Side-chain replacements in a minibinder for a Streptomyces DUF3846 protein

The site on this DUF3846 domain-containing protein from Streptomyces posed a problem of mixed chemistry. Nonpolar helical surfaces lay alongside a strand edge, charged side chains and a long C-terminal loop, so a binder had to cover hydrocarbon while still providing partners for polar groups.

The target sequence was: MTTEQKNNHALILRTNGEFEIIDWPASGTLETLRTAIGCDYVQAVNISPRLTIWMDEDGTGKHVNHAATMLHVIHADLIGHHHGTAVITSGPDGEGTTQGLTQDDVTGLAAFFLTFTGARIPSQRTK

The starting 88-residue binder was: QEFIFLKAVNVDVVNGKISGTLRPIEDEEEEEPVYNLKISEKSLENLKEDAESFKKFAERNGNDPRLVKRVKRFERDIKDFEEYLKQQ

Computed backbone of the complex, before any changes:
């Protein structure tokens, strides 16, 4: 029996490579994004059914975000680069509402970063 | 197209919150630090989808050897995780 998880997380990816989990609130999500990204207007790209990247709509004057760019290009075509702080959430539900990440989503993204970079996941390996 | 391969360092897990830093790596890699991260079956499903997307990305870029190498590492780790979960 699978226990249902809450969609109450988001992942911040900063231009210096730092990443961390933040709360995805039940309400006020636009203000959460504005604060995390540091901008007035955000844009969203659904790079897969499970992943949405939020960025500064007018962010080209900010530093390139290599982590967000690489995450995007793996899932979908991208011309150019993402700039500034990015926030990662899940995709929209059946009503078009952007969902936060579950704990399993967060753990999977962490494992992806570790696996994609060549790091080994010791609990799954003998050597 | 120029590729930037990243590594995760200083990964920390506090009260179920994960943080760390993604930094660029050179093509000639030393072994990376080992992190103890438990993956659920749902996380594994997500990783399998990500691996397929990554494989398609490598194909779109002419199967660049550095991308193919990373795809193969990714596929190997997923297979090892599957075997671990079967033992649970």
């Amino acid at each position: 029996m699978t226990t249902e998880q809450k969609n109450n997380h988001a992942l911040i990816l900063r231009t210096n490579g730092e990443f961390e989990i933040i709360d995805w609130p039940a309400s006020g999500t636009l203000e959460t994004l504005r604060t995390a990204i540091g901008c007035d207007y955000v844009q969203a790209v659904n790079i897969s059914p499970r992943l949405t990247i939020w960025m500064d709509e007018d962010g080209t004057g900010k530093h390139v975000n290599h982590a967000a760019t690489m995450l995007h290009v793996i899932h979908a075509d991208l011309i150019g680069h993402h700039h500034g702080t990015a926030v990662i959430t899940s995709g929209p539900d059946g009503e078009g509402t952007t969902q936060g990440l579950t704990q399993d989503d967060v753990t999977g993204l962490a494992a992806f970063f570790l696996t994609f970079t060549g790091a080994r996941i010791p609990s799954q390996r003998t050597k | 197209q120029e590729f930037i391969f990243l590594k995760a360092v200083n990964v920390d897990v506090v009260n179920g919150k994960i943080s760390g830093t993604l930094r660029p790596i050179e093509d000639e890699e030393e072994e990376e630090p080992v992190y103890n991260l438990k993956i659920s079956e749902k996380s594994l499903e997500n990783l399998k989808e990500d691996a397929e997307s990554f494989k398609k990305f490598a194909e779109r870029n002419g199967n660049d050897p550095r991308l193919v190498k990373r795809v193969k590492r990714f596929e190997r780790d997923i297979k090892d995780f599957e075997e671990y979960l079967k033992q649970q």

All structures and effects on binding came from prediction rather than measurement, and are presumably reasonable guesses. Each mutant was compared with the parent, the best design up to that point, which changed only when a mutant improved on it.

When the binder underwent p.Asp50Phe and p.Phe54Leu, both in its first helix, the complex was predicted to form less readily. Phe50 added nonpolar contact with target Leu51 and Leu109 but gave up the salt bridge to target Arg50. Leu54 still met target Ile74 and Phe116, with a smaller side chain. Either the missing charge or the reduced bulk could have been responsible.

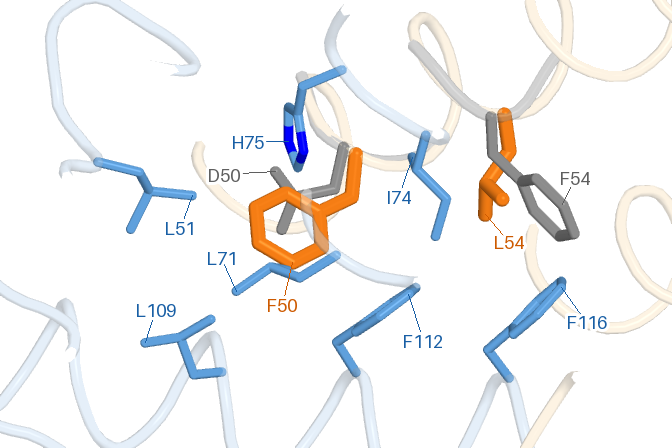
Replacements p.Asp50Phe and p.Phe54Leu near target His75, Phe112 and Phe116, with old side chains gray, new ones orange and target residues blue. Each close-up shows one of several predicted models, with close polar atoms joined by dashes; the text counts only contacts that most of the models share.

The model suggested that p.Ile18Val and p.Tyr84Asp left affinity higher than before. Val18, in a loop, retained the backbone hydrogen bond to target Ile21 and added contact with Phe19 and Ile21 on that strand. Asp84, in the second helix, stayed against target Ser123 and gained a hydrogen bond to the backbone of Gln124, plausibly suiting this polar tail. Their contributions could not be separated, and both were carried into the new parent.

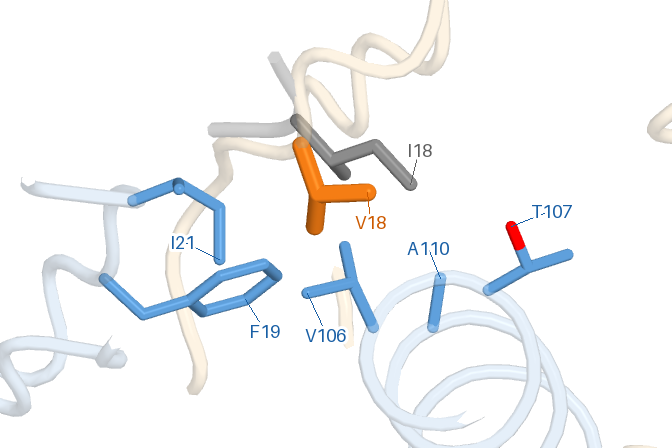
Replacement p.Ile18Val among target Phe19, Ile21, Val106 and Ala110.

With p.Thr21Val and p.Gln87Ser, predicted association seemed to hold. Valine resembles threonine in shape and lay against the same target residues, Gly17 and Glu18, suggesting that the hydroxyl on this binder strand was dispensable. Neither residue at binder position 87 touched the target consistently. The parent was retained.

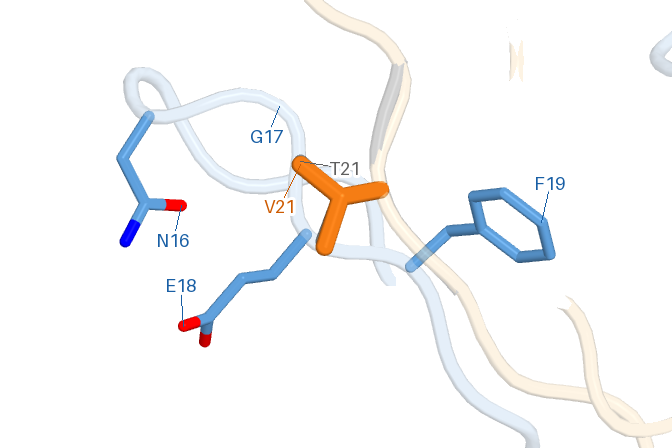
Replacement p.Thr21Val beside target Gly17 and Glu18.

If the binder carried p.Ala8Ser and p.Phe74Asp, the modelled complex formed less readily. Ser8, in the first strand, lost a backbone hydrogen bond to target Thr117. In the second helix, Phe74 had rested on target Phe112, Thr115 and Phe116; Asp74 hydrogen-bonded to Thr115 but no longer reached Phe112. A carboxylate was probably a poor substitute for a ring on this largely nonpolar surface.

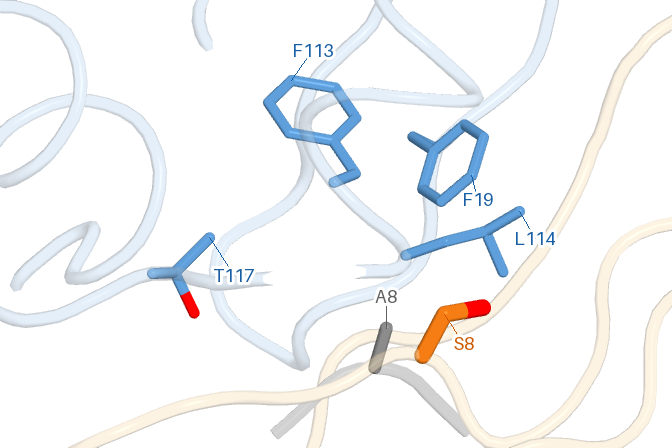
Replacement p.Ala8Ser near target Leu114 and Thr117.

According to the model, p.Glu32Lys and p.Glu49Gly lowered affinity. Loop residue Glu32 had touched target Arg120, and helical Glu49 had formed a salt bridge with target Arg50. Neither new residue kept a stable contact. Removing acids near arginines offered one explanation, although glycine may also have loosened the helix.

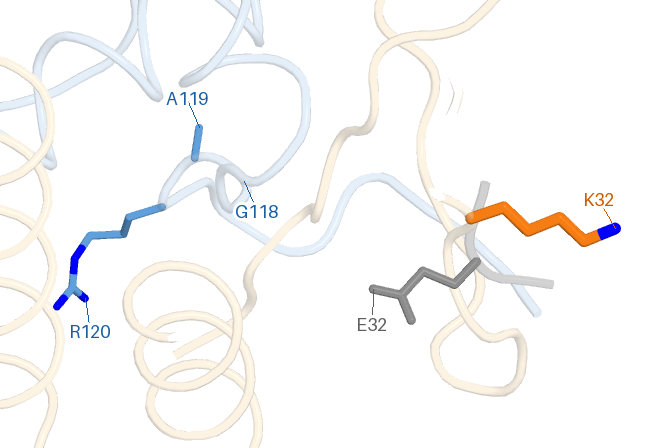
Replacement p.Glu32Lys near target Arg120.

With p.Glu2Asn and p.Lys17Arg, computed association seemed to improve. Glu2, in the N-terminal loop, had made no lasting contact, whereas Asn2 hydrogen-bonded to the backbone of target Leu78 and Gly80 and lay against His81. Binder Phe3 also gained contact with target Met70. Neither lysine nor arginine at binder position 17 engaged the target steadily, so the new amide was the likelier cause, though it was not tested alone. This mutant became the parent.

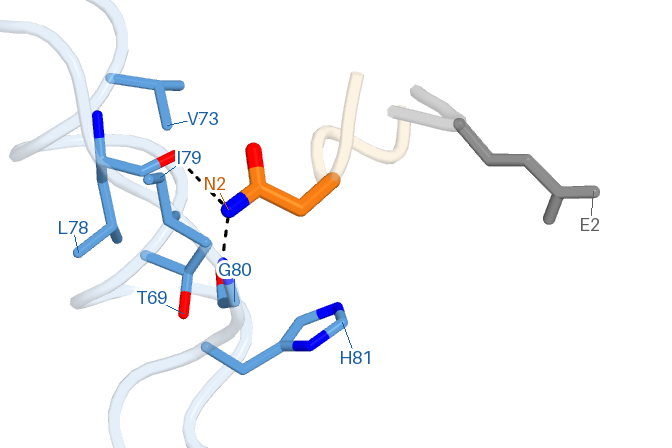
Replacement p.Glu2Asn near target Leu78, Gly80 and His81, with the old binder laid onto the new pose.

When the binder underwent p.Leu22Phe and p.Asp84Asn, the complex was expected to form less readily. Phe22, in the second strand, kept its backbone pairing with target Gly17 and extended to Met70 and Thr117. Asn84, however, lost everything that Asp84 made in this parent, including hydrogen bonds along target Ser123 to Arg125 and a salt bridge with Arg125. The charge may therefore have held the tail, although a cost from the larger ring could not be excluded.

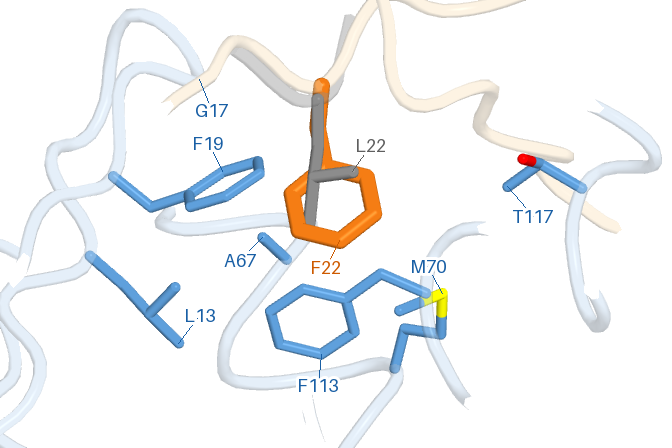
Replacement p.Leu22Phe among target Phe19, Ala67, Met70 and Phe113.

The model suggested that p.Phe57Trp and p.Arg60Lys, both in the first helix, left affinity about where it was. Trp57 covered target Val73 and Ile74 as phenylalanine had. Lys60 only grazed target Asp77, giving up the arginine's salt bridge there and its hydrogen bond to the Val73 backbone. Those bonds apparently added little, unless the larger ring compensated. Neither replacement was kept.

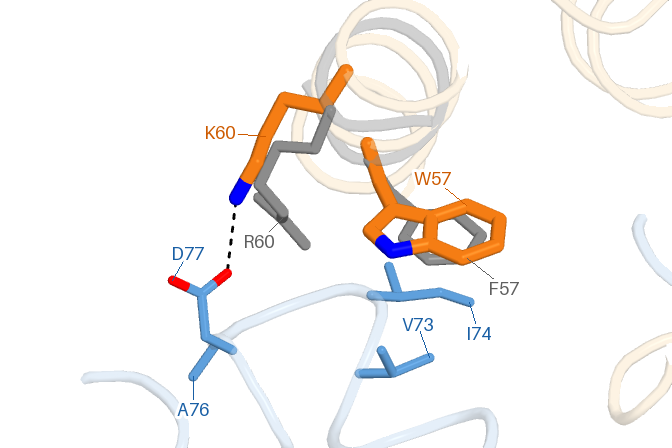
Replacements p.Phe57Trp and p.Arg60Lys beside target Val73, Ile74 and Asp77.

With p.Asn2Asp and p.Phe74Leu, predicted association seemed to deteriorate. The pose shifted, and Asp2, whose side chain normally cannot donate hydrogen bonds, left target Leu78 and Gly80 and merely brushed Arg120 and Ile121. Leu74 touched target Thr115 but neither Phe112 nor Phe116, suggesting that nonpolar character alone did not replace the ring.

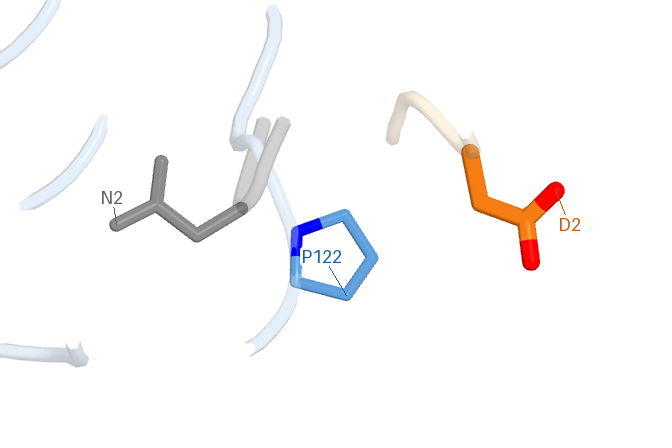
Replacement p.Asn2Asp with target Pro122, the old binder being laid onto the new pose.

If the binder carried p.Lys7Tyr and p.Phe74Tyr, the modelled complex formed far less readily. Lys7, in the first strand, had scarcely met target Thr117, whereas Tyr7 spread over Ala67, Met70, Phe116 and Thr117 and hydrogen-bonded to the His66 backbone. Tyr74 preserved the ring contacts and added hydrogen bonds to the backbone of target Phe112 and Phe116. Some neighbouring contacts were rearranged, but the contacts did not explain so large a decline.

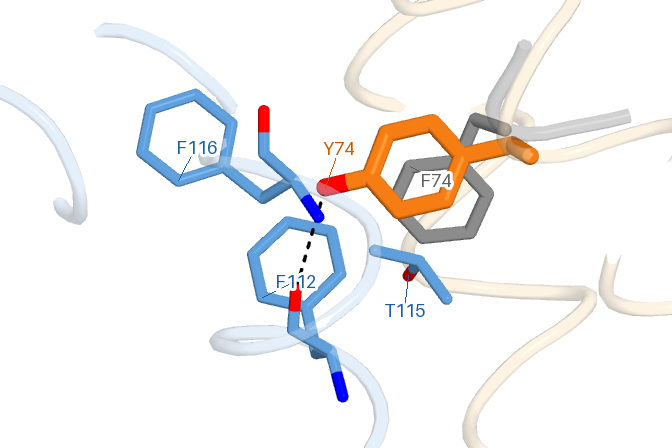
Replacement p.Phe74Tyr against target Phe112, Thr115 and Phe116.

The model placed affinity lower after p.Asp50Gln and p.Arg73Asn. Gln50 lay against target His75 and Phe112 but, like phenylalanine earlier, could not form the salt bridge with target Arg50. In the second helix, the shorter Asn73 lost the arginine's hydrogen bond to the backbone of target Gly118. The result was consistent with a preference for an acid at binder position 50, without isolating it.

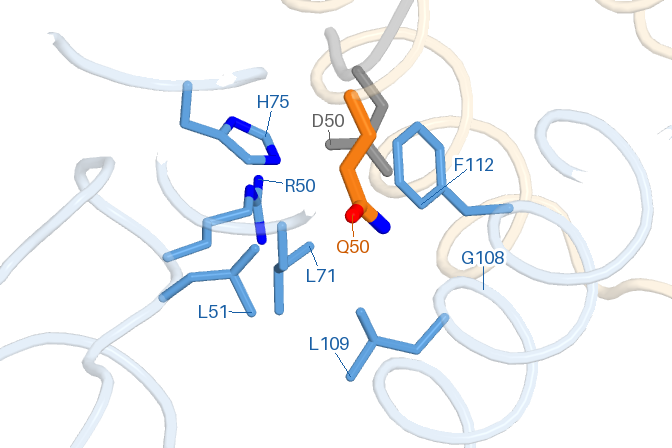
Replacement p.Asp50Gln near target Arg50, His75 and Phe112.

With p.Asp80Leu and p.Glu83Lys, both in the second helix, computed association seemed to weaken. Glu83 had rested on target Arg125 and Asp80 had approached it slightly, but neither new residue maintained contact. Binder Asp84 also lost its hydrogen bond to target Ser123. The arginine-bearing tail probably preferred an acidic face on this helix.

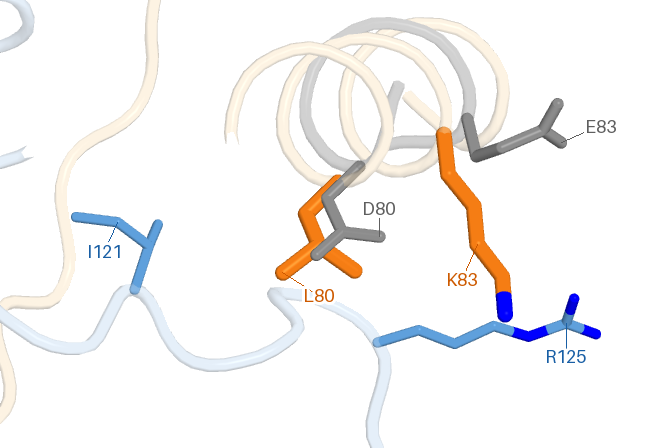
Replacements p.Asp80Leu and p.Glu83Lys near target Ile121 and Arg125.

When the binder underwent p.Asn2Ser and p.Glu83Lys, the complex was predicted to form less readily. Ser2 lost the hydrogen bonds to target Leu78 and Gly80, perhaps because it lacked the reach and geometry of the amide. Lys83 again failed to engage target Arg125. Its recurrence made charge reversal a plausible cause, though it had a companion replacement each time.

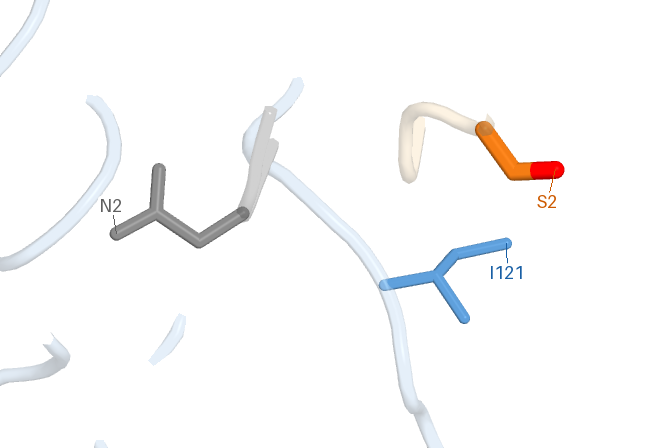
Replacement p.Asn2Ser with target Ile121, the old binder being laid onto the new pose.

The model suggested that p.Asn46Gly and p.Gln87Met left affinity essentially unchanged. Gly46, in the first helix, kept a backbone hydrogen bond to target Arg50 but lost the hydrogen bond to Asp105. Met87 remained against target Arg125 without the bonds that Gln87 made to Thr126 in this parent. Both amides thus appeared expendable, and the parent stayed as it was.

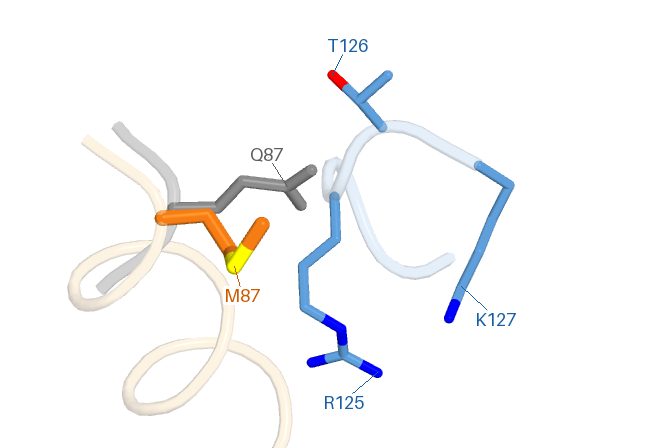
Replacement p.Gln87Met beside target Arg125 and Thr126.

With p.Leu6Val and p.Val18Gln, predicted association seemed to deteriorate sharply. Val6, in the first strand, still met target His66, Ala67 and Met70 and also touched Phe113. Gln18 kept the backbone bond to target Ile21 but lost the packing against Phe19, Ile21, Val106 and Ala110. A polar amide was probably ill suited to a pocket that had accommodated isoleucine and valine, although the shorter Val6 may have contributed.

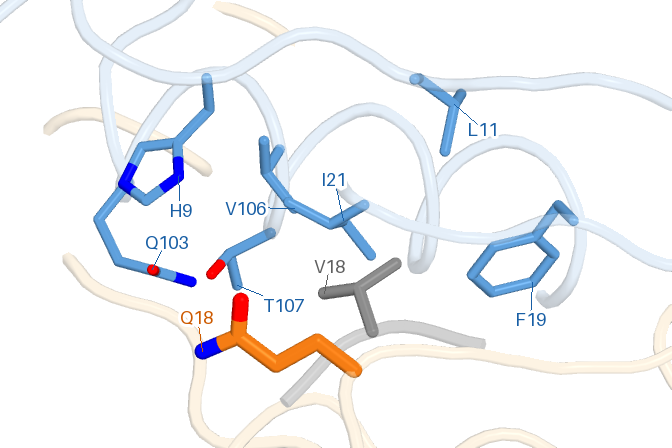
Replacement p.Val18Gln near target Phe19, Ile21 and Val106.

If the binder carried p.Asn46Glu and p.Arg70Val, the complex was expected to form less readily. Glu46 gained a salt bridge with target Arg50 but brought its charge close to target Asp105. Since glycine had been tolerated here, repulsion was more plausible than loss of the amide. Val70, in the second helix, also traded a hydrogen bond to the target Phe116 backbone for nonpolar contact.

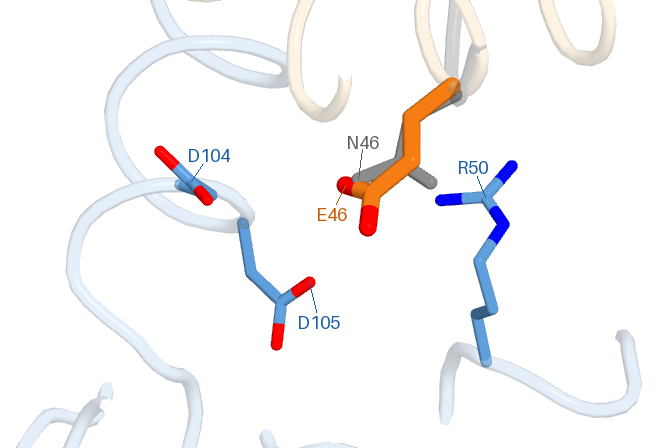
Replacement p.Asn46Glu near target Arg50, Asp104 and Asp105.

The model suggested that p.Leu6Lys and p.Glu32Ile left affinity far lower than before. Leu6 had covered target His66, Ala67 and Met70, whereas Lys6 abandoned them and only skimmed Thr117. Ile32 rested on target Arg120, which the glutamate had touched only lightly in this parent. Placing a charge at the mostly nonpolar patch seemed the likelier cause.

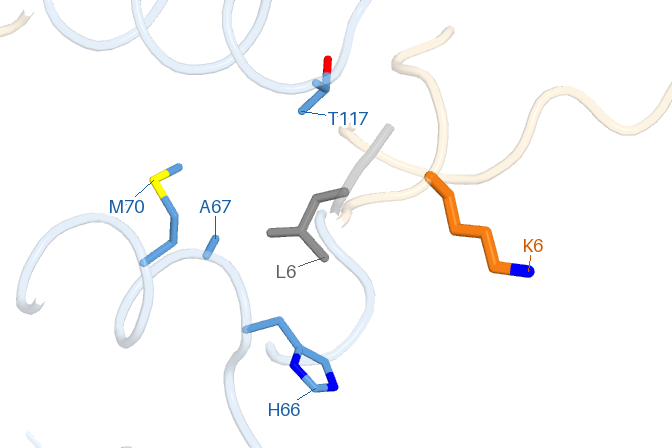
Replacement p.Leu6Lys near target His66, Ala67, Met70 and Thr117.

With p.Asn2Gly and p.Tyr35Asp, computed association seemed to deteriorate greatly. The pose shifted, and Gly2 lost the bonds to target Leu78 and Gly80. Loop residue Tyr35 had lain on target Leu114 and Ala119 and paired its backbone with Arg120, none of which Asp35 retained. Losing attachments in separate loops may have accounted for the size of the effect.

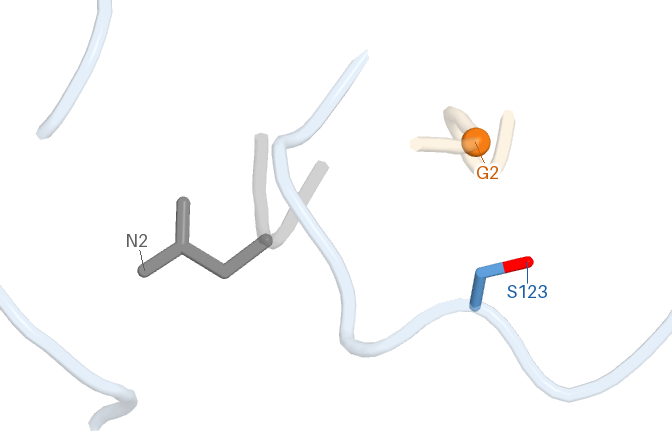
Replacement p.Asn2Gly with target Ser123, the old binder being laid onto the new pose.

When the binder underwent p.Leu37Glu and p.Phe57Tyr, the complex was predicted to form far less readily. Glu37, in a loop, lost the leucine's contact with target Ala111, while Tyr57 stayed on target Val73 and Ile74. Because tryptophan had been tolerated at position 57, the charge facing a nonpolar helix was the stronger suspect, though the tyrosine hydroxyl was not tested separately.

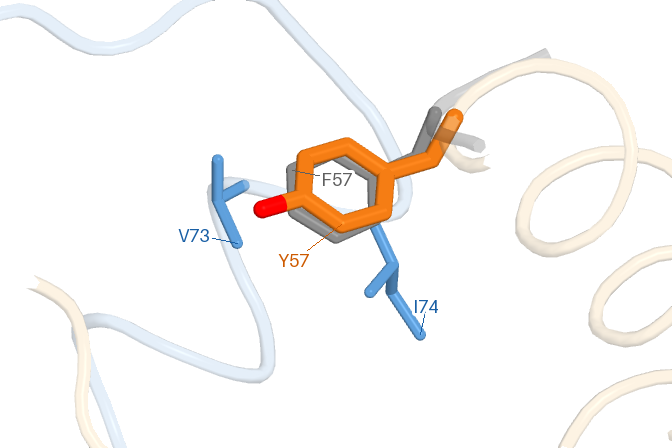
Replacement p.Phe57Tyr against target Val73 and Ile74.

The best design overall carried p.Glu2Asn, p.Lys17Arg, p.Ile18Val and p.Tyr84Asp. It was predicted to be far better than the starting binder, with a confidently modelled interface.

Its sequence was: QNFIFLKAVNVDVVNGRVSGTLRPIEDEEEEEPVYNLKISEKSLENLKEDAESFKKFAERNGNDPRLVKRVKRFERDIKDFEEDLKQQ

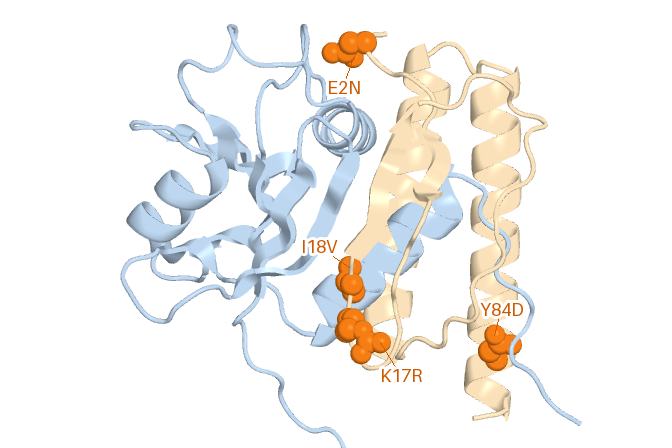
The whole final complex, with the target pale blue, the binder pale orange and side chains differing from the start shown as orange spheres.

Because replacements came in pairs, preferences at single positions remained inferences. The predictions favored nonpolar cover for the target's nonpolar surfaces: binder Leu6 on target Ala67 and Met70, Val18 among Phe19, Ile21, Val106 and Ala110, Tyr35 on Leu114, and Leu37 on Ala111. They also favored binder Phe54 against target Ile74 and Phe116, and an unmodified phenylalanine at position 74 against target Phe112 and Phe116. Backbone pairing from binder residues 18, 20 and 22 ran along the target's strand edge.

Around these contacts, the predictions favored asparagine at binder position 2 for the target backbone at Leu78 and Gly80, acids at positions 49 and 50 for target Arg50, and acids at 83 and 84 for target Arg125. Binder positions 21, 46, 57, 60 and 87 tolerated certain replacements. The changes to avoid, on this computed evidence, were charged or polar side chains on the nonpolar patches, loss of the acids facing arginines, and a new acid beside target Asp105. Additional contacts alone did not reliably bring higher predicted affinity.